The target is an unannotated protein from a freshwater metagenome, possibly a single domain of it.

Target sequence: MRVPIVIRSGLLLGGFSLITLTGCSSSSSEDCSVPVREELDPSHLLHITDPSIAVYKSDPPTSGAHLATSAPAGLVRAALLPAIQVTILERGDVLVQYRDPADLPALEGVVSNRVVVAPQPSLTARAVVTAWTYKLTCKAIDIEAITSFADAHAGKVQEH

Starting minibinder sequence: QAFAEFLRAFGNSEFMELLREAENRFDRDEIREFLAAFVADVSFETLELIAQFIYYLIQKNKYDEDSLLWYVFAFLVEILKRRRRRRRHQQQ

The two are predicted to dock like this:
């Protein structure tokens, strides 16, 4: 039924039906992807001496050349260069990167000795969670999905 | 890092010309023997930098995995793996 009178009453009835049938309830569909295993980057054995020429097949990277020196832990308040991101993963940590600064308060609780949280304004998704050769992409913050990913992957890299 | 700056400033155009000329004149076993001789006196740290730069060139120019540059990269990575193993044994 398509009636211009919807402006007063008829439209409200039709509008409410459409509102209740919008994809909001079906968009309890995943806020985060299924975790994706990525191929090991061929550069993974290299220690980076010049981070300015570090390149990776994936963005954010999940493996590859990494620093011989330390990388940040815990809550980081500045965006990380890709080489530092990979260094964090190579030592067995999970990295949670978020696009929007407003998401930080929700993410502070996931910080741990094996989980790093850092901003990444260049993300197209709201958050991307990485571990060595694994990636979880989130279009909305889902703490349960992020925590589950971290629990599955933290401390799993075999590195000397 | 003067060496890293030299490699970037030298650009890949002259390097690519040399690699193409080598590929046209020599087979892969001959190139491997040359590389083995070349790297014999090169430090571990210098080899890491060269391998990193070659990988950068591969990715920037989108070379196929059957290219000479990939072959050189794979060779250098294997050499680095062997040298890293020897260093660990010496530290025991």
């Amino acid at each position: 039924m398509r009636v211009p009178i919807v402006i007063r009453s008829g439209l409200l009835l039709g509008g409410f039906s459409l509102i209740t049938l919008t994809g909001c309830s079906s968009s309890s569909s995943e806020d985060c992807s299924v975790p994706v295993r990525e191929e090991l980057d061929p550069s993974h054995l290299l220690h980076i001496t010049d981070p300015s020429i570090a390149v990776y097949k994936s963005d954010p990277p999940t493996s590859g050349a990494h620093l011989a020196t330390s990388a940040p832990a815990g809550l980081v308040r500045a965006a990380l260069l890709p080489a530092i991101q990979v260094t964090i993963l190579e030592r067995g940590d999970v990295l949670v990167q978020y696009r929007d600064p407003a998401d930080l308060p929700a993410l502070e609780g996931v910080v741990s000795n094996r989980v790093v949280v850092a901003p990444q304004p260049s993300l197209t998704a709201r958050a991307v969670v990485t571990a060595w050769t694994y990636k979880l992409t989130c279009k909305a913050i889902d703490i349960e999905a992020i925590t589950s990913f971290a629990d599955a992957h933290a401390g799993k890299v075999q590195e000397h | 890092q003067a060496f890293a700056e030299f490699l970037r400033a030298f650009g890949n155009s002259e390097f690519m010309e040399l690699l193409r000329e080598a590929e046209n004149r020599f087979d892969r076993d001959e190139i491997r023997e040359f590389l083995a001789a070349f790297v014999a006196d090169v430090s571990f740290e210098t080899l890491e930098l060269i391998a990193q730069f070659i990988y950068y060139l591969i990715q920037k120019n989108k070379y196929d995995e059957d290219s000479l540059l990939w072959y050189v990269f794979a060779f250098l990575v294997e050499i680095l793996k062997r040298r890293r193993r020897r260093r660990r044994h010496q530290q025991q």

Every structure and binding effect described here is a computational prediction, not a measurement.

How does K81R alter the way the binder recognises the target? Predicted recognition worsens, so the starting design remains the parent. Lys81, on binder helix 5, only grazes the target's Leu45, and with arginine there the complex cannot be modelled reliably. So faint a contact does not explain the loss.

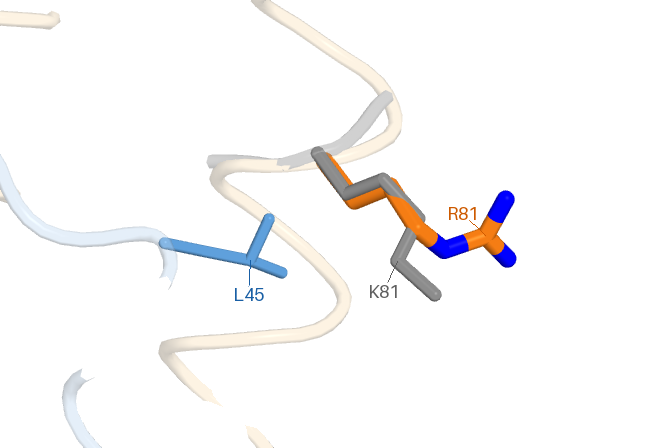
K81R laid onto the parent's pose near target Leu45, with the old side chain gray, the new one orange and target residues blue. Only one of the repeated predictions is pictured each time, with dashes for its possible hydrogen bonds; the text counts only contacts that most of the models share.

Does Q59N make this a weaker binder? No, it is predicted to be stronger, and the variant becomes the parent. Gln59, on helix 4, rests against the target's Val55. The shorter asparagine keeps that contact and hydrogen-bonds to the backbone of target Ile53. The pose also shifts: binder Gln52 gains a hydrogen bond to target Thr49, binder Tyr55 trades target Asp41 for Leu46 and Ile48, and binder Ala51 eases off Leu46. The benefit may come from this reseating as well as the new bond.

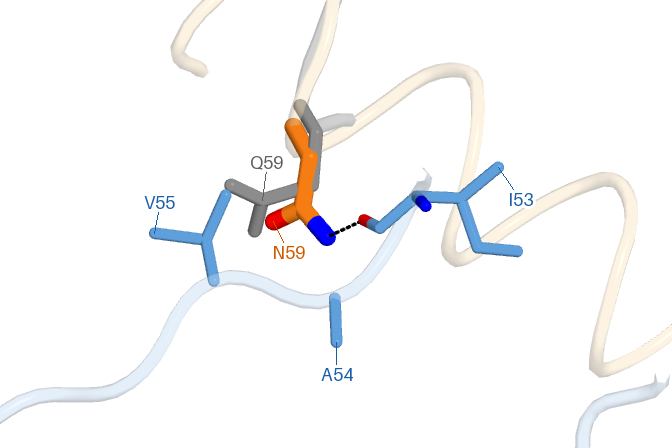
Q59N with target Ile53, Ala54 and Val55, the old binder laid onto the new pose.

Suppose only variants that improve binding are worth keeping. Does Y55H qualify? It doesn't; predicted binding falls sharply. Tyr55, on binder helix 4, nestles among the target's Ser43, Leu46, Ile48, Ile53, Ala54 and Ala65 and hydrogen-bonds to the backbone of target Val55. Histidine gives no dependable pose, probably because its smaller, more polar ring cannot fill this largely hydrophobic pocket.

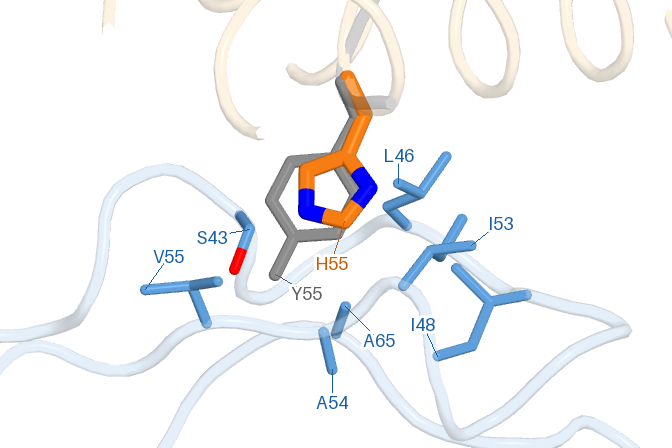
Y55H laid onto the parent's pose, among target Ser43, Leu46, Ile48, Ile53, Ala54, Val55 and Ala65.

Is the Y56I variant predicted to improve on the parent? No, the two are roughly equal, and the parent stays. Both tyrosine and isoleucine at this helix 4 position lie against the target's Ile53, suggesting that the contact needs no aromatic ring. Binder Asn59 loses its bond to the Ile53 backbone at no clear cost, so that bond may not be essential.

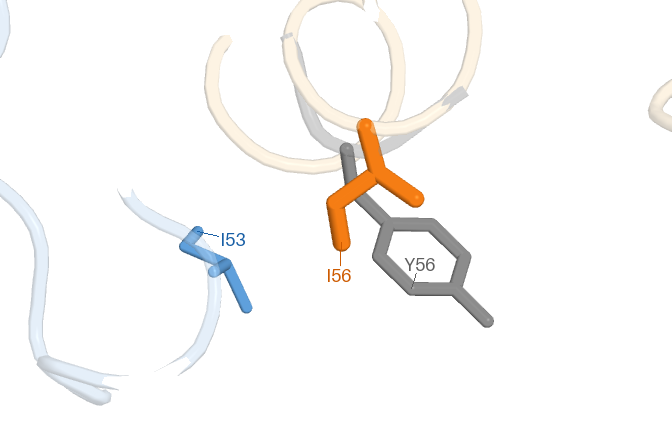
Y56I beside target Ile53.

How does F73M affect recognition of the target? Predicted recognition is about the same, and the mutation is not kept. Phe73, on binder helix 5, covers the target's Ser43 and Leu46, while the slimmer methionine touches only Ser43. New contacts may compensate: binder Glu65 meets target Pro42, and binder Arg84 hydrogen-bonds to target His47.

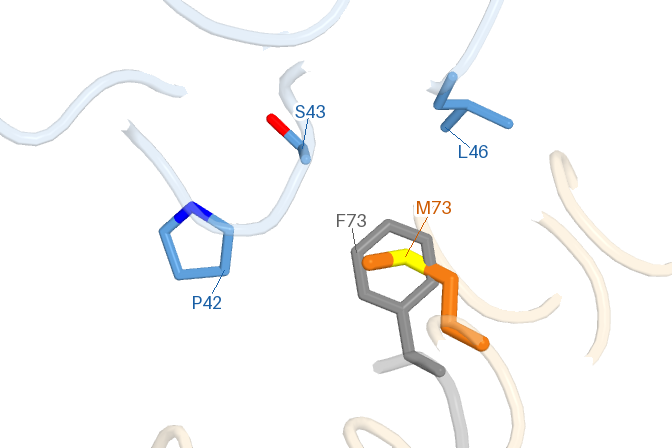
F73M with target Pro42, Ser43 and Leu46.

Does V77F weaken the binder? Yes, it is predicted to be much weaker. Val77, on binder helix 5, sits against the target's Leu45, and with phenylalanine no trustworthy pose emerges. A broad, rigid ring may not fit between the helix and this target loop.

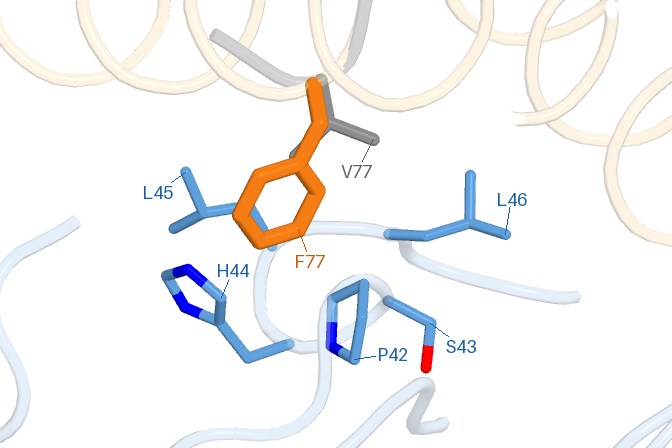
V77F laid onto the parent's pose, beside target Pro42, Ser43, His44, Leu45 and Leu46.

Does R84Q earn a place by improving binding? It doesn't; predicted binding goes down. Arg84, on binder helix 5, hydrogen-bonds to the backbone of target Leu45 and leans on His47. The shorter, uncharged glutamine touches target His160 instead. Binder Glu48 and Gln52 gain hydrogen bonds to His47, but Gln52 lets go of target Thr49 and binder Tyr55 leaves target Ile48. These losses along helix 4 may matter more than the arginine's own contacts.

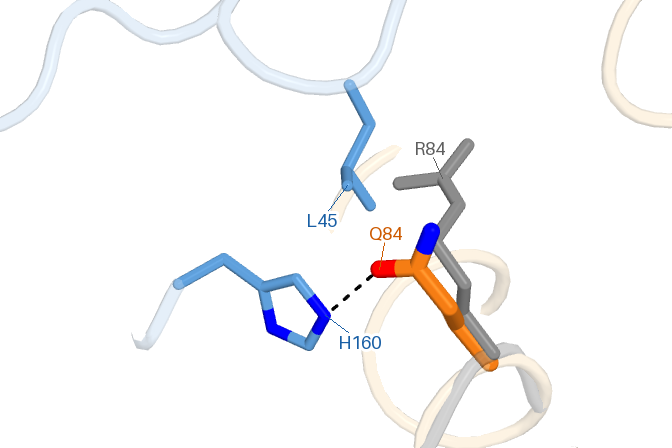
R84Q with target Leu45 and His160, the old binder laid onto the new pose.

Is the V77M variant expected to be better than the parent? Yes, it is an improvement and becomes the new parent, joining Q59N. Where valine meets the target's Leu45, methionine reaches Leu46, and binder Glu48 gains a hydrogen bond to target His47. A flexible, unbranched hydrophobic chain can plausibly follow a surface that phenylalanine's ring cannot.

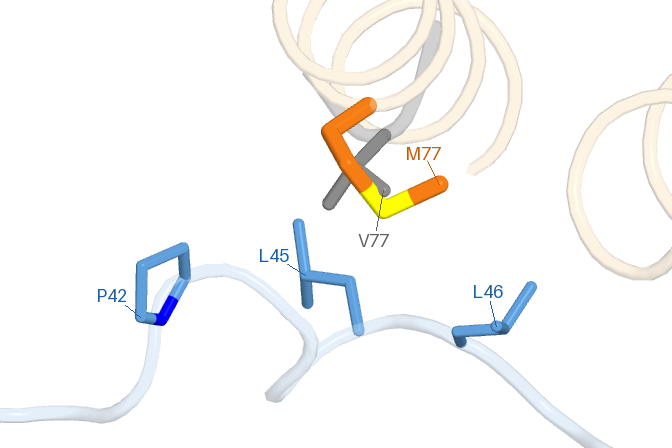
V77M with target Pro42, Leu45 and Leu46.

How does K81R alter recognition in this parent? Predicted recognition is essentially unchanged, so lysine stays. Binder Lys81 now lies against the target's Leu45, and arginine does likewise, presumably through the hydrocarbon stretch both share. The same mutation hurt the starting design, so its effect depends on the rest of the binder.

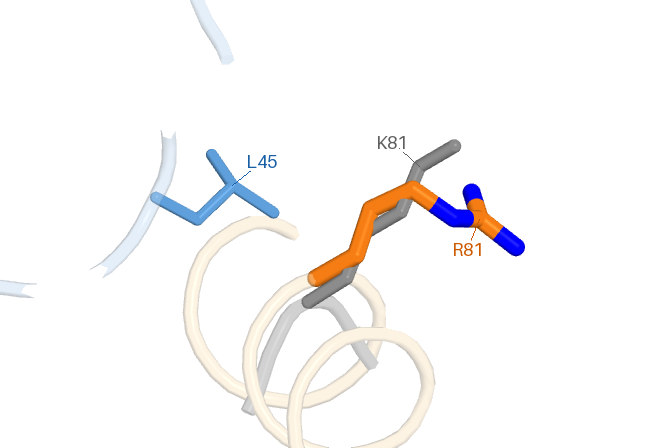
K81R beside target Leu45.

Does A51E make this a weaker binder? Yes, far weaker in the prediction. Ala51, on binder helix 4, just brushes the target's Leu46, and glutamate presses against it. Binder Glu48 loses its bond to target His47, while binder Gln52 and Tyr55 leave target Ile53 and Ile48, respectively. Helix 5 gains contacts, including a bond from Arg88 to the backbone of target His160, but these do not rescue it. A larger, charged group beside a leucine probably unseats helix 4.

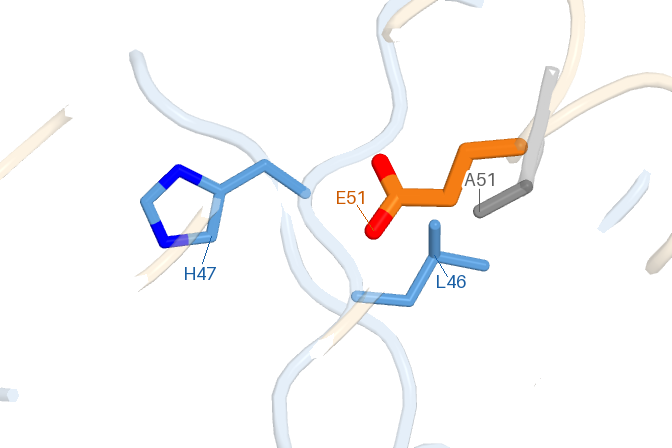
A51E with target Leu46 and His47.

If better binding is the requirement, does E48Y meet it? It doesn't; predicted binding drops. Glu48, on binder helix 4, hydrogen-bonds to the target's His47. Tyrosine bonds to that residue's backbone instead and rests on Leu46. Binder Trp70 and Phe73 pick up target Lys57 and Pro42, but binder Gln52 exchanges its hold on target Ile48 and Thr49 for a bond to the His47 backbone. As with R84Q, losing Thr49 accompanies the decline and may contribute to it.

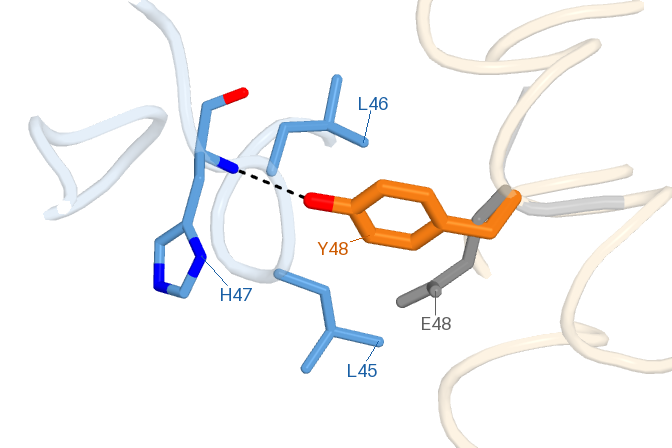
E48Y with target Leu45, Leu46 and His47, the old binder laid onto the new pose.

Is the Y55I variant predicted to surpass the parent? No, it is a large step backward. Isoleucine is hydrophobic, like the pocket that binder Tyr55 fills, but it is shorter and lacks a side-chain hydroxyl that could bond to the target's Val55 backbone. No reliable pose results, so hydrophobicity alone seems insufficient.

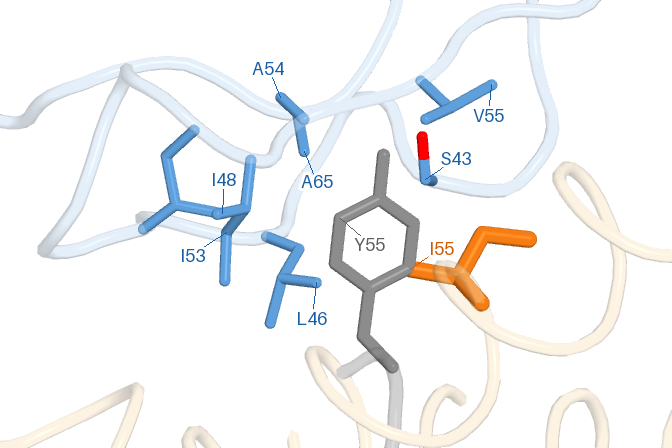
Y55I among target Ser43, Leu46, Ile48, Ile53, Ala54, Val55 and Ala65.

How does Y55G change recognition of the target? Predicted recognition worsens greatly, and the binder's placement becomes uncertain. Glycine leaves no side chain to meet the target's Leu46, Ile48 and Ile53, and its flexibility may also loosen binder helix 4.

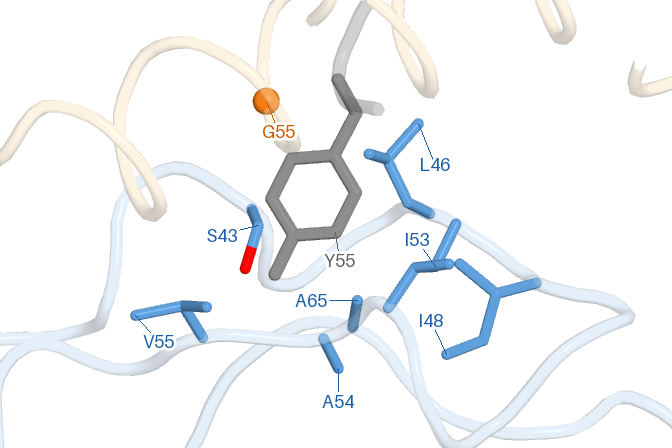
Y55G among target Ser43, Leu46, Ile48, Ile53, Ala54, Val55 and Ala65.

Does Y55T weaken the binder? Yes, predicted binding is much weaker, with no credible pose. Threonine has a hydroxyl, but holds it close to the binder's helix, probably too far from the target's Val55 backbone, and offers little bulk for the pocket. Tyrosine's combination of reach, ring surface and polar tip appears to be what counts.

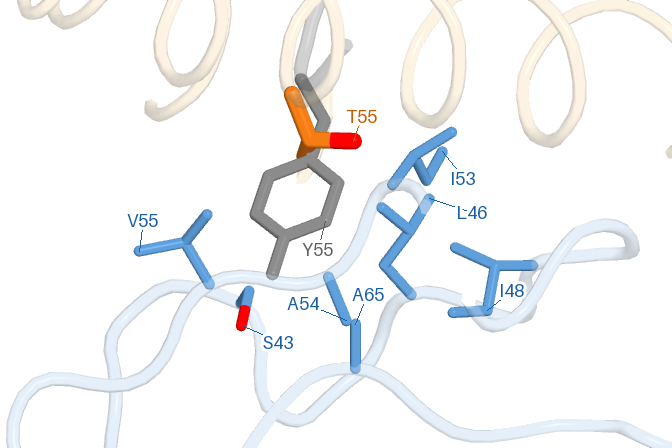
Y55T laid onto the parent's pose, among target Ser43, Leu46, Ile48, Ile53, Ala54, Val55 and Ala65.

Do Q52E and R84L together qualify as an improvement? They do; predicted binding goes up, and both are kept. On binder helix 4, Glu52 retains glutamine's contacts with the target's Ile48 and Ile53 and its hydrogen bonds to the side chain and backbone of Thr49. It also packs against Thr49 and bonds to the backbone of target Asp50, a fitting role for a carboxylate, which readily accepts bonds from backbone NH groups. On helix 5, Leu84 gives up arginine's bond to the target's Leu45 backbone and only skims Leu45 and His160. Since the mutations arrive together, neither can be given the credit.

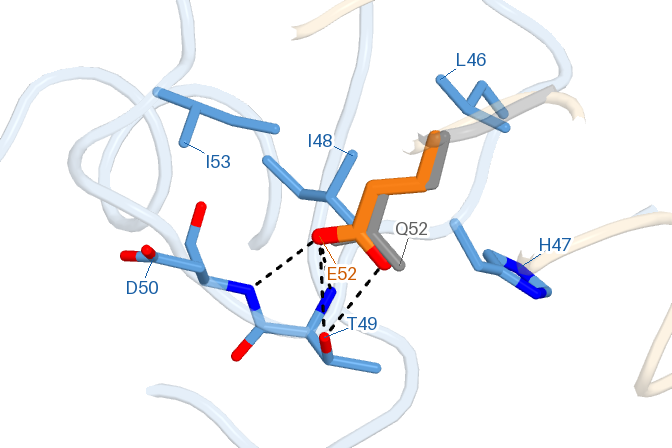
Q52E with target Leu46, His47, Ile48, Thr49, Asp50 and Ile53.

The best design carries Q52E, Q59N, V77M and R84L. It is predicted to be far better than the starting design, with a confidently modelled interface.

Final sequence: QAFAEFLRAFGNSEFMELLREAENRFDRDEIREFLAAFVADVSFETLELIAEFIYYLINKNKYDEDSLLWYVFAFLMEILKRRLRRRRHQQQ

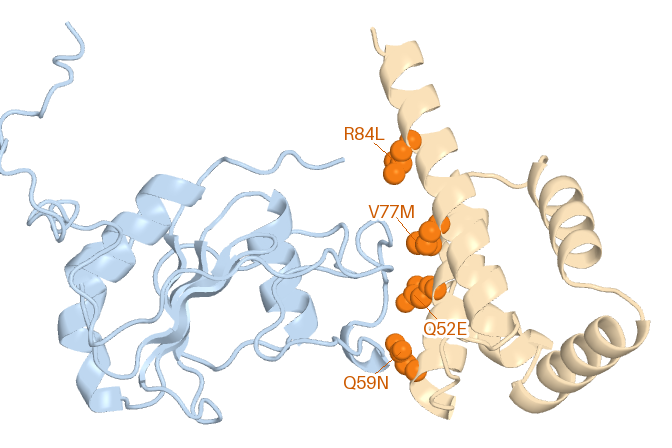
The final complex, with the target pale blue, the binder pale orange and the side chains that differ from the start as orange spheres.

Against this target, the predictions favor a binder whose helices 4 and 5 grip the largely loop-shaped stretch from Pro42 to Lys57. Above all, they favor tyrosine at binder position 55, filling the pocket around target Leu46, Ile48 and Ile53 and bonding to the Val55 backbone. Nearby, they favor polar side chains on the binder: Glu48 for target His47, Glu52 (tested only alongside Leu84) for Thr49 and Asp50, and Asn59 for the Ile53 backbone.

Hydrophobic binder residues complete the modelled interface, with flexible Met77 on target Leu46, Trp70 on Pro42, and Phe3 against Asp50 and Ile53. Binder Glu65 adds a salt bridge to target Lys57. There is some latitude at binder position 56 (tyrosine or isoleucine), 73 (phenylalanine or methionine) and, depending on the parent, 81 (lysine or arginine).

The predictions disfavor smaller replacements for binder Tyr55, a rigid ring at 77, glutamate in place of the small Ala51, and changes such as E48Y and R84Q that pull binder residue 52 away from the target's Thr49.